# Reshaping a nanobody against a plasmid stabilization protein

The target is a plasmid stabilization protein from the Parcubacteria group, or possibly one domain of it.

Target sequence: MAKYIVLTTSLFDREAGKLAKFHRNITDVLSSVIFVLENDPFNNSRHYDIRKLESVKHGEGQFRIRLGQWRIRYDVEDDKVILYSFRDRKEGY

Its site combines beta strands with neighboring helices, offering exposed backbone, hydrophobic patches and polar side chains. The binder is a nanobody with three binding loops, CDR1 to CDR3.

Starting design: QVQLVESGGGLVQAGGSLKVSCAASGRFSVAVYKAWFRQAPGKEREFVSGIDLSGITKYADSVKGRFTISRDNTKNTVSLQMDSLKPEDTAVYYCAARSSSNLRVPIPEKYDYWGQGTQVTVSS

Predicted complex (target, then binder):
């Protein structure tokens, strides 16, 4: 059983939907990220490219995971991981 | 907390059409995969159709060519257009969502969130 429940915001869903129009692999990317974050959102294993962004407040997506060209911002609230944004590398964080 | 709410059910004559819709209410939604299941009296809940975030769909054989699933990620809604309805389509239709890993399987136990259901009745 996963330790965390991964949820999305309406902003995340809109961004993911836009990317899906132009990139056939978006579902696979997101599934891979969800698998990581439902088990190890703080990167305790040190296996993942996860960084806490110093200039961002909790509730605004303090954490960022990179998977290839893709960047997802999230926060952790109790047993929940909340996904805020889904961006291509060229668009920034 | 995620809340799924179905709408659009009702009574329709055989050969007719209905559209059922599912919306996530509240601040949060559920990620990758959303589906419709249905349950007739005395029957097990069965998979009807599913759609992922990219718009890739899956249909049960019994509804292929008659039902069309769609999603609007801006409104966080998923809809099921049901055409050429038959009496055997009579059931409570449930919206379901899965927040973890990429299984697109027709197994109710793999879905984490469920609506309360909407009744669809097809009379002959």
């Amino acid at each position: 059983m996963a330790k965390y429940i991964v949820l999305t915001t309406s902003l995340f869903d809109r961004e993911a939907g836009k990317l899906a129009k132009f990139h056939r692999n978006i579902t696979d990317v997101l599934s891979s990220v969800i698998f990581v974050l439902e088990n190890d959102p703080f990167n305790n294993s040190r296996h993942y490219d996860i960084r806490k962004l110093e200039s961002v407040k909790h509730g605004e997506g303090q954490f960022r995971i990179r998977l290839g060209q893709w960047r997802i911002r999230y926060d952790v609230e109790d047993d929940k991981v909340i996904l805020y944004s889904f961006r291509d590398r060229k668009e920034g964080y | 907390q995620v809340q799924l709410v179905e709408s659009g059910g009702g009574l329709v004559q055989a050969g007719g059409s209905l559209k059922v819709s599912c919306a996530a209410s509240g601040r949060f939604s559920v990620a990758v995969y959303k589906a419709w299941f249905r349950q007739a009296p005395g029957k097990e809940r069965e998979f009807v159709s599913g759609i992922d975030l990219s718009g890739i769909t899956k249909y049960a054989d019994s509804v292929k060519g008659r039902f069309t699933i769609s999603r609007d990620n801006t409104k966080n809604t998923v809809s099921l257009q049901m055409d050429s309805l038959k009496p055997e389509d009579t059931a409570v239709y449930y919206c379901a969502a899965r927040s973890s890993s990429n299984l697109r399987v027709p197994i109710p136990e793999k879905y984490d969130y469920w609506g309360q259901g909407t009744q669809v009745t097809v009379s002959s």

Every structure and outcome here is computed, and none is measured. Numbering is sequential along each chain, with no antibody scheme. Target residues are marked "target", and all others are the binder's.

At the start, CDR1 lies against the target's strands and reaches target L30, while CDR2 meets target A16 and T27. Each trial builds on the running best and is compared with it.

## Trial 1: S to N at position 101, N to M at 102, Y to V at 113

In CDR3, S101 grazes target I34 and E38, Y113 brushes target I5 and L7, and N102 has no steady partner. What comes of changing all three?

Result: The trio is predicted to weaken binding. No reliable pose emerges, so the cause is unclear.

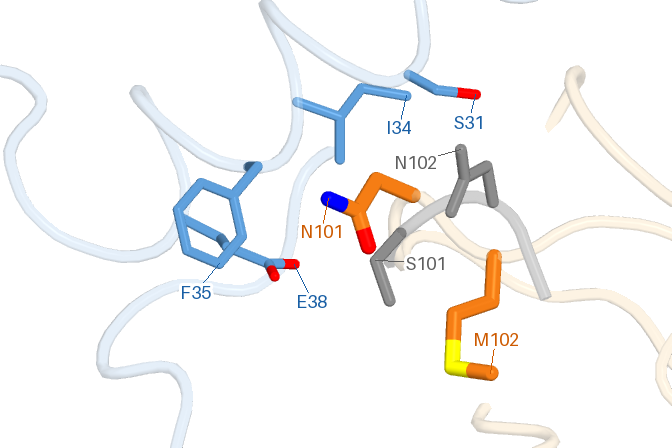
S to N at position 101 and N to M at 102 near target I34 and E38, with old side chains gray, new ones orange and target residues blue. These views use one predicted model apiece and draw its polar contacts as dashes; the text follows the consensus of the predictions, so the two can differ.

## Trial 2: A to P at position 31, V to Q at 32, Y to F at 113

In CDR1, A31 skims target T8 and V32 rests on target L30. Y113 lightly touches the target's first strand. How does a proline fare alongside these other changes?

Result: Binding is predicted to strengthen greatly, making this the running best. The pose shifts: P31 packs against target T8 and I34, Q32 meets target I34, and F113 has no steady contact. S101 gains a hydrogen bond to target E38, while S54 loses one to target T27. Proline may stiffen the loop usefully, but no change is tested alone.

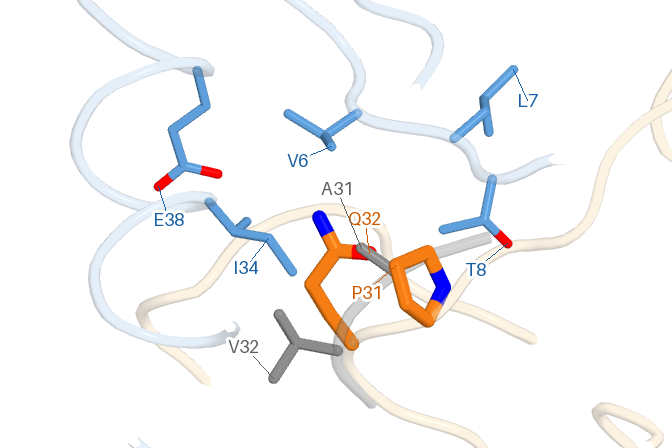
V to Q at position 32 and A to P at 31 near target T8 and I34, with the old binder laid onto the new pose.

## Trial 3: R to K at position 27, V to F at 30, P to V at 31

R27 grazes target T8 and T9, V30 brushes target L7, and P31 sits against target T8 and I34. What does this reworking of CDR1 do?

Result: It is expected to reduce affinity sharply, and the placement is uncertain. Added bulk or the loss of proline's rigidity could disturb the loop.

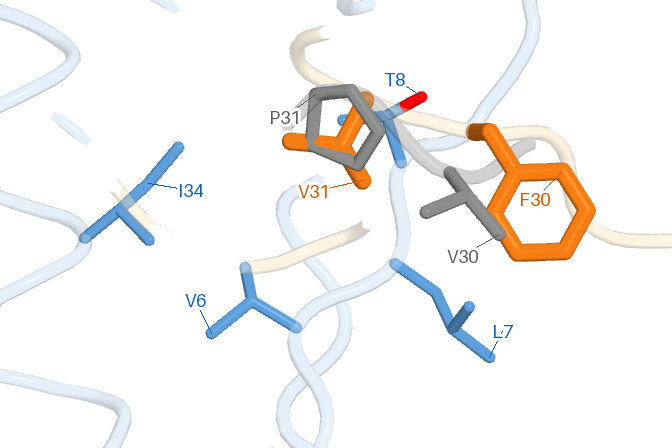
P to V at position 31 and V to F at 30 near target L7, T8 and I34.

## Trial 4: R to G at position 27, L to F at 53, S to R at 100

L53 in CDR2 leans on target L30. R27 just reaches target T8 and T9, and S100 skims target E38. How do a new ring and a relocated positive charge fare?

Result: They are predicted to weaken binding substantially. F53 packs against target T27 and L30, while G27 and R100 make only glancing contacts, with no salt bridge to target E38. These contacts don't explain the drop.

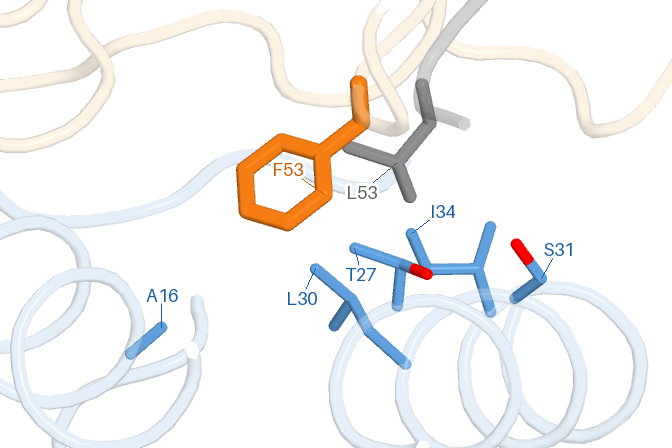
L to F at position 53 near target T27 and L30.

## Trial 5: F to E at position 28, S to E at 54

F28 in CDR1 nestles against target L7, T9 and I82. S54 in CDR2 grazes target T27, D28 and S31. What happens with two acids?

Result: Expected affinity falls steeply, with no dependable pose. Glutamate probably suits the largely hydrophobic patch poorly, and target D28 could repel E54.

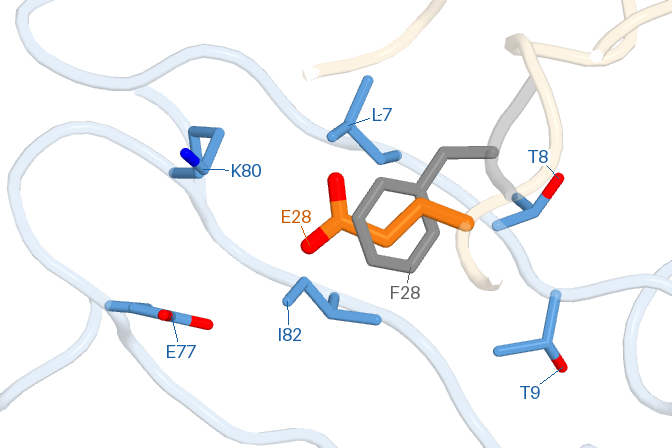
F to E at position 28 near target L7, T9 and I82.

## Trial 6: F to Q at position 28, F to G at 113

F28 covers target L7, T9 and I82, whereas F113 has no steady partner. What follows from replacing both rings?

Result: Binding is predicted to weaken severely, and the model cannot place the binder with confidence. Neutral glutamine may also lack the needed hydrophobic surface, though glycine could separately loosen CDR3.

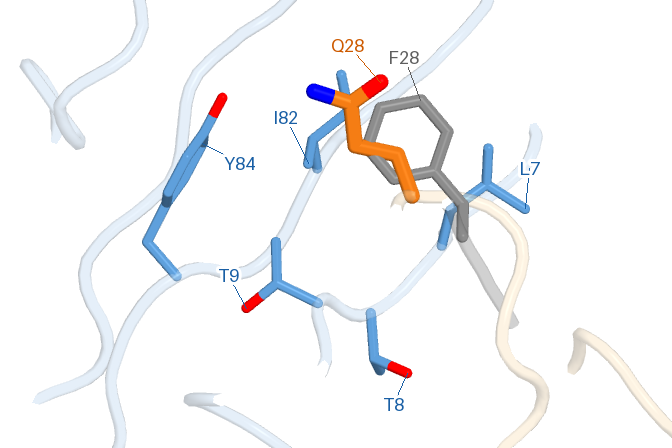
F to Q at position 28 near target L7, T9 and I82.

## Trial 7: L to E at position 53, S to T at 101, F to P at 113

L53 touches target L30, S101 hydrogen bonds to target E38, and F113 lacks a steady contact. How does this mix of charge and shape changes fare?

Result: It is expected to reduce affinity greatly, leaving the pose unresolved. Threonine keeps a hydroxyl, but charge beside a leucine or a proline in CDR3 could be costly.

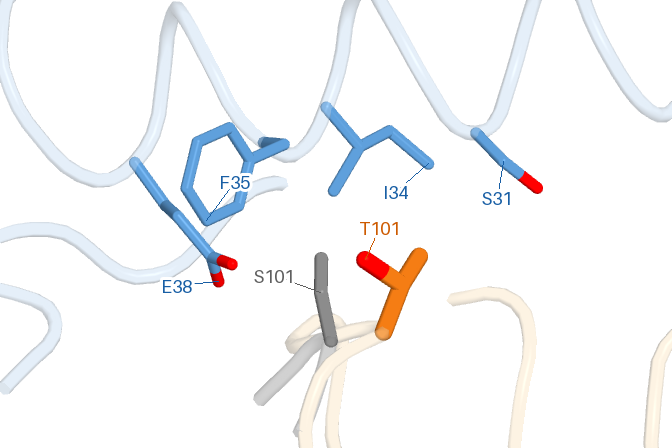
S to T at position 101 near target I34 and E38.

## Trial 8: S to Y at position 54, S to N at 101

S54 only brushes target T27, D28 and S31, while S101 bonds to target E38. What do larger polar side chains bring?

Result: The pair is predicted to weaken binding. Y54 packs against all three neighbors and hydrogen bonds to target D28 and S31, and L53 adds target T27. However, N101 loses the bond to target E38, which may outweigh those gains.

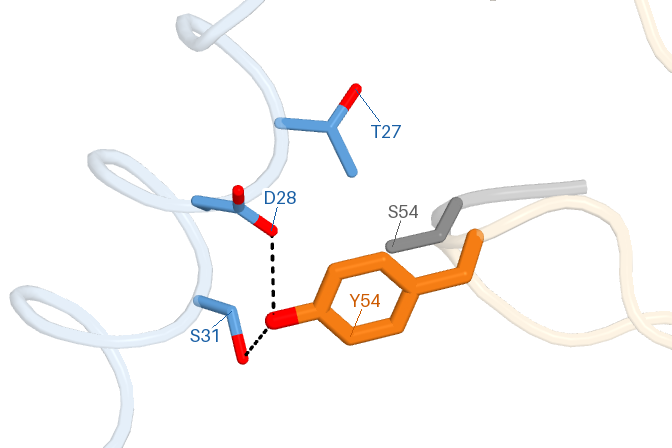
S to Y at position 54 near target T27, D28 and S31.

## Trial 9: L to E at position 53, S to G at 99

L53 rests on target L30, and S99 in CDR3 on target I5. What if one gains a charge and the other loses its side chain?

Result: A large loss of affinity is expected. E53 lies against target S31 and I34, and G99 merely skims the strand. Q32 gains packing on target V6 and S54 a hydrogen bond to target S31, apparently too little to compensate.

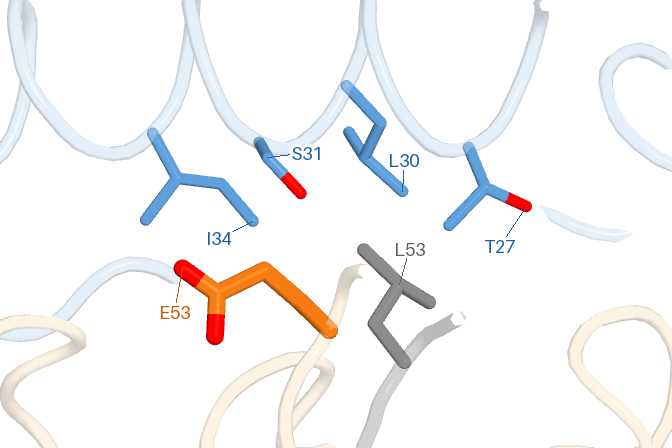
L to E at position 53 near target L30, S31 and I34.

## Trial 10: S to F at position 99, F to G at 113

S99 packs against target I5, and F113 has no regular partner. What does moving a ring within CDR3 do?

Result: The swap is predicted to weaken binding drastically, with no trustworthy pose. Phenylalanine may crowd the strand, although G113 also appeared in trial 6 and could be responsible.

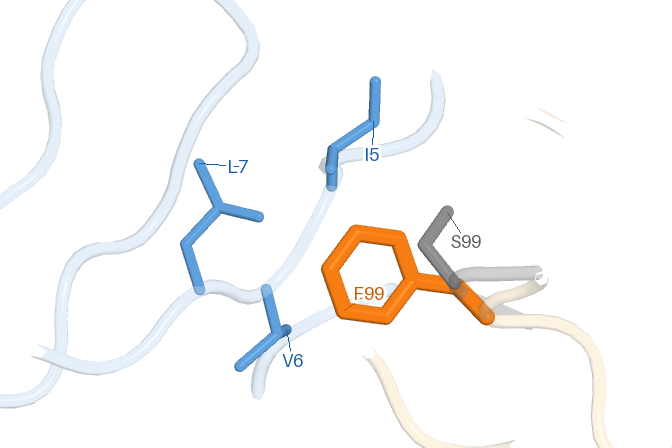
S to F at position 99 near target I5, V6 and L7, with the variant laid onto the earlier pose.

## Trial 11: S to L at position 29, S to L at 54

S29 in CDR1 shares a backbone hydrogen bond with target T8, and S54 grazes target T27, D28 and S31. How do two leucines fare?

Result: Affinity is expected to drop sharply, and the docking is uncertain. These polar surroundings may accommodate bulky hydrophobic groups poorly.

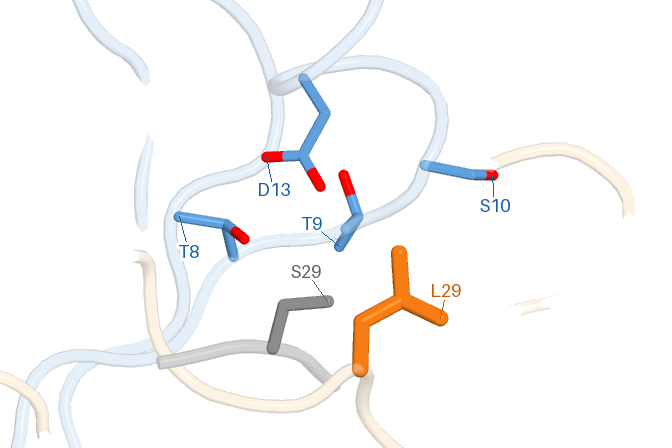
S to L at position 29 near target T8, T9 and S10.

## Trial 12: L to K at position 53, S to N at 101

L53 contacts target L30, and S101 bonds to target E38. What happens with a positive charge in CDR2 and an amide in CDR3?

Result: Binding is predicted to weaken greatly. K53 packs against target S31 instead, and N101 again lacks the hydrogen bond. Like glutamate, lysine seems poorly suited to target L30's hydrophobic surface.

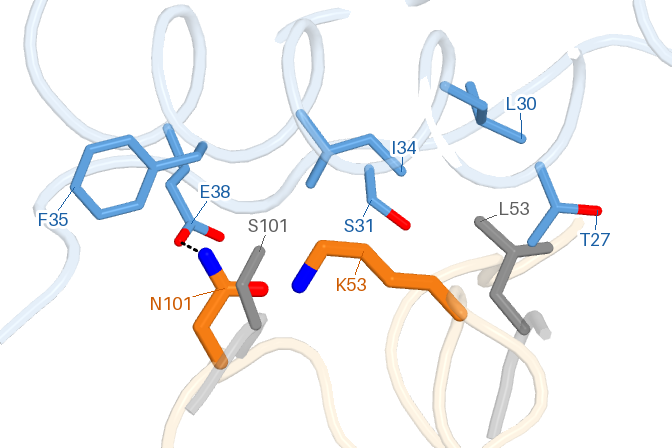
L to K at position 53 and S to N at 101 near target L30, S31 and E38.

## Trial 13: S to G at position 29, S to A at 54, T to A at 57

S29 pairs its backbone with target T8. In CDR2, S54 brushes target T27, D28 and S31, and T57 has no steady contact. What comes of removing three hydroxyls?

Result: This is expected to enhance affinity, and it becomes the running best. The pose shifts, and V30 takes over the backbone bond to target T8 from position 29. F28 trades target L7 and T9 for target E77 and K80, and V2 leaves target L7. A54 packs against target I26, while A57 stays free. Smaller side chains may together permit this new seating.

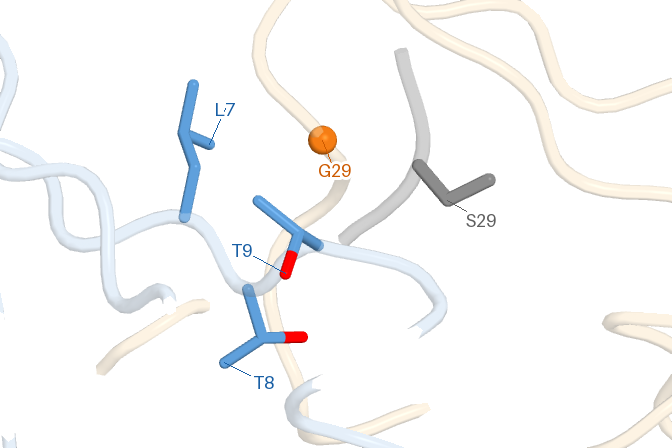
S to G at position 29 near target L7, T8 and T9, with the old binder laid onto the new pose.

## Trial 14: F to W at position 28, L to Y at 53

F28 now lies against target E77, K80 and I82, and L53 against target F12, D13, A16 and L30. How do larger aromatics fare?

Result: They are predicted to weaken binding substantially. W28 keeps the same partners and S99 gains target I5, but Y53 retains only target A16 and L30. D52 loses its hydrogen bond to target T27, and framework N73 loses its hold on target D13. Extra bulk may push the binder off the helices.

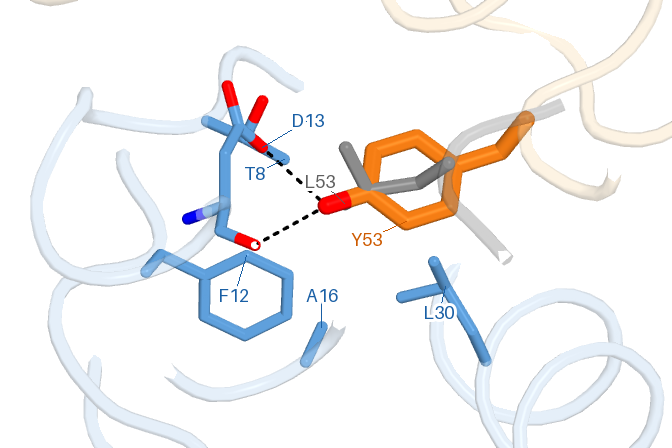
L to Y at position 53 near target F12, D13, A16 and L30.

## Trial 15: L to A at position 53, V to A at 105

L53 touches target F12, D13, A16 and L30, while V105 in CDR3 has no steady partner. What does trimming both do?

Result: The pair is predicted to strengthen binding and becomes the running best. A53 touches just target D13, and A105 remains free. Framework R71 gains a salt bridge to target D13, N73 packs against target R14, and Q32 reaches target T8. Less bulk may let the framework approach, though neither change is isolated.

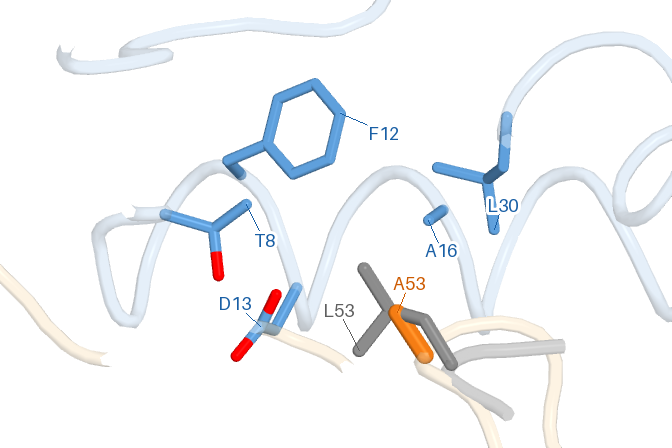
L to A at position 53 near target F12, D13, A16 and L30.

## Trial 16: F to Y at position 28, P to Y at 31

F28 rests on target E77, K80 and I82, and P31 on target L7. What do two tyrosines do to CDR1?

Result: They are expected to reduce affinity greatly. The pose shifts, putting Y28 on target L7, T9 and I82, and Y31 on target D13, A16 and L30. The backbone bond to target T8 moves from V30 to G29, and Q32 loses its contact there. Despite a new bond from N76 to target D13, this alignment seems less favorable.

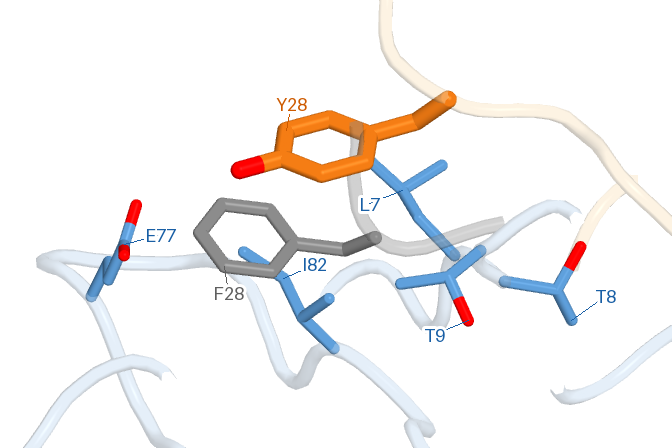
F to Y at position 28 near target L7, T9 and I82, with the old binder laid onto the new pose.

## Trial 17: D to H at position 52, I to L at 56, S to F at 100

In CDR2, D52 hydrogen bonds to target T27 and I56 grazes it. S100 skims target I34. How do two rings and a rebranched side chain fare?

Result: Binding is predicted to weaken sharply. H52 packs against target T27 and L30, L56 against target T27, and F100 against target F35. Yet position 52's hydrogen bond disappears, as do S99's bond to target V6 and A54's contact with target I26. The new packing apparently cannot replace them.

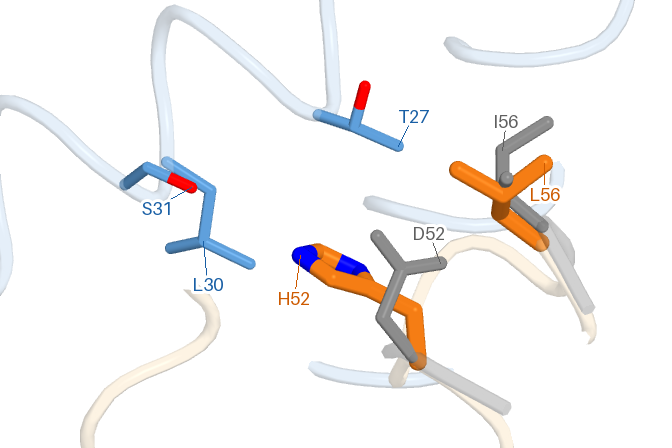
D to H at position 52 and I to L at 56 near target T27 and L30.

## Trial 18: P to F at position 31, A to G at 53, S to Y at 101

P31 packs against target L7 and A53 against target D13, while S101 brushes target T27 and S31. What follows from changing all three loops?

Result: A steep fall in affinity is expected, with no convincing pose. The rings may crowd the interface, or losing proline and adding glycine may loosen the loops.

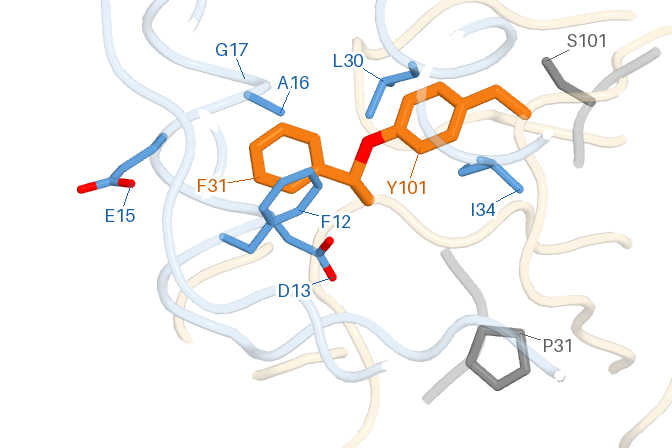
S to Y at position 101 and P to F at 31 near target A16, L30 and I34, with the variant laid onto the earlier pose.

## What this target wants

The overall best comes from trial 15 and carries the changes of trials 2, 13 and 15. It is predicted to bind far more strongly than the start, with a confidently modeled interface.

Final design: QVQLVESGGGLVQAGGSLKVSCAASGRFGVPQYKAWFRQAPGKEREFVSGIDAAGIAKYADSVKGRFTISRDNTKNTVSLQMDSLKPEDTAVYYCAARSSSNLRAPIPEKYDFWGQGTQVTVSS

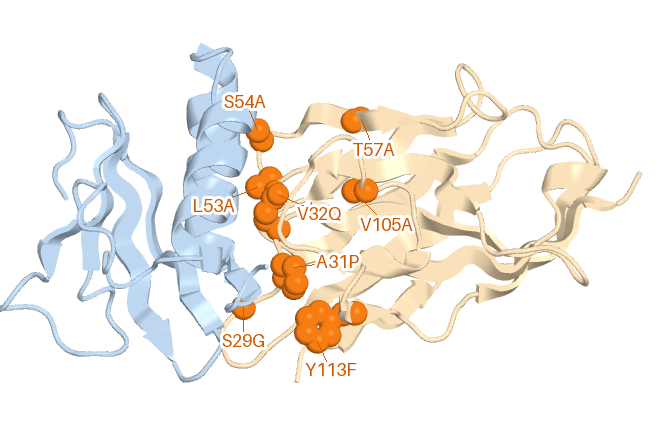
The final complex, with the target pale blue, the binder pale orange and side chains that differ from the start as orange spheres.

Along the strands, the predictions favor F28 against target E77, K80 and I82, V30's backbone bonded to target T8, a compact P31 on target L7, and Q32 reaching target T8 and I34. In CDR3, a small S99 hydrogen bonds to the backbone of target V6, while D112 and F113 rest on target I5.

At the helices, they favor D52 bonded to target T27, small alanines at positions 53 and 54, and framework R71 and N73 holding target D13.

They disfavor variants that replace F28 or P31, put charges or rings at position 53, or enlarge positions 29, 54 and 99 to 101. Because changes always came in groups, these preferences are inferences. Overall, the predictions favor compact loops that preserve hydrogen bonds over larger side chains that merely add contact.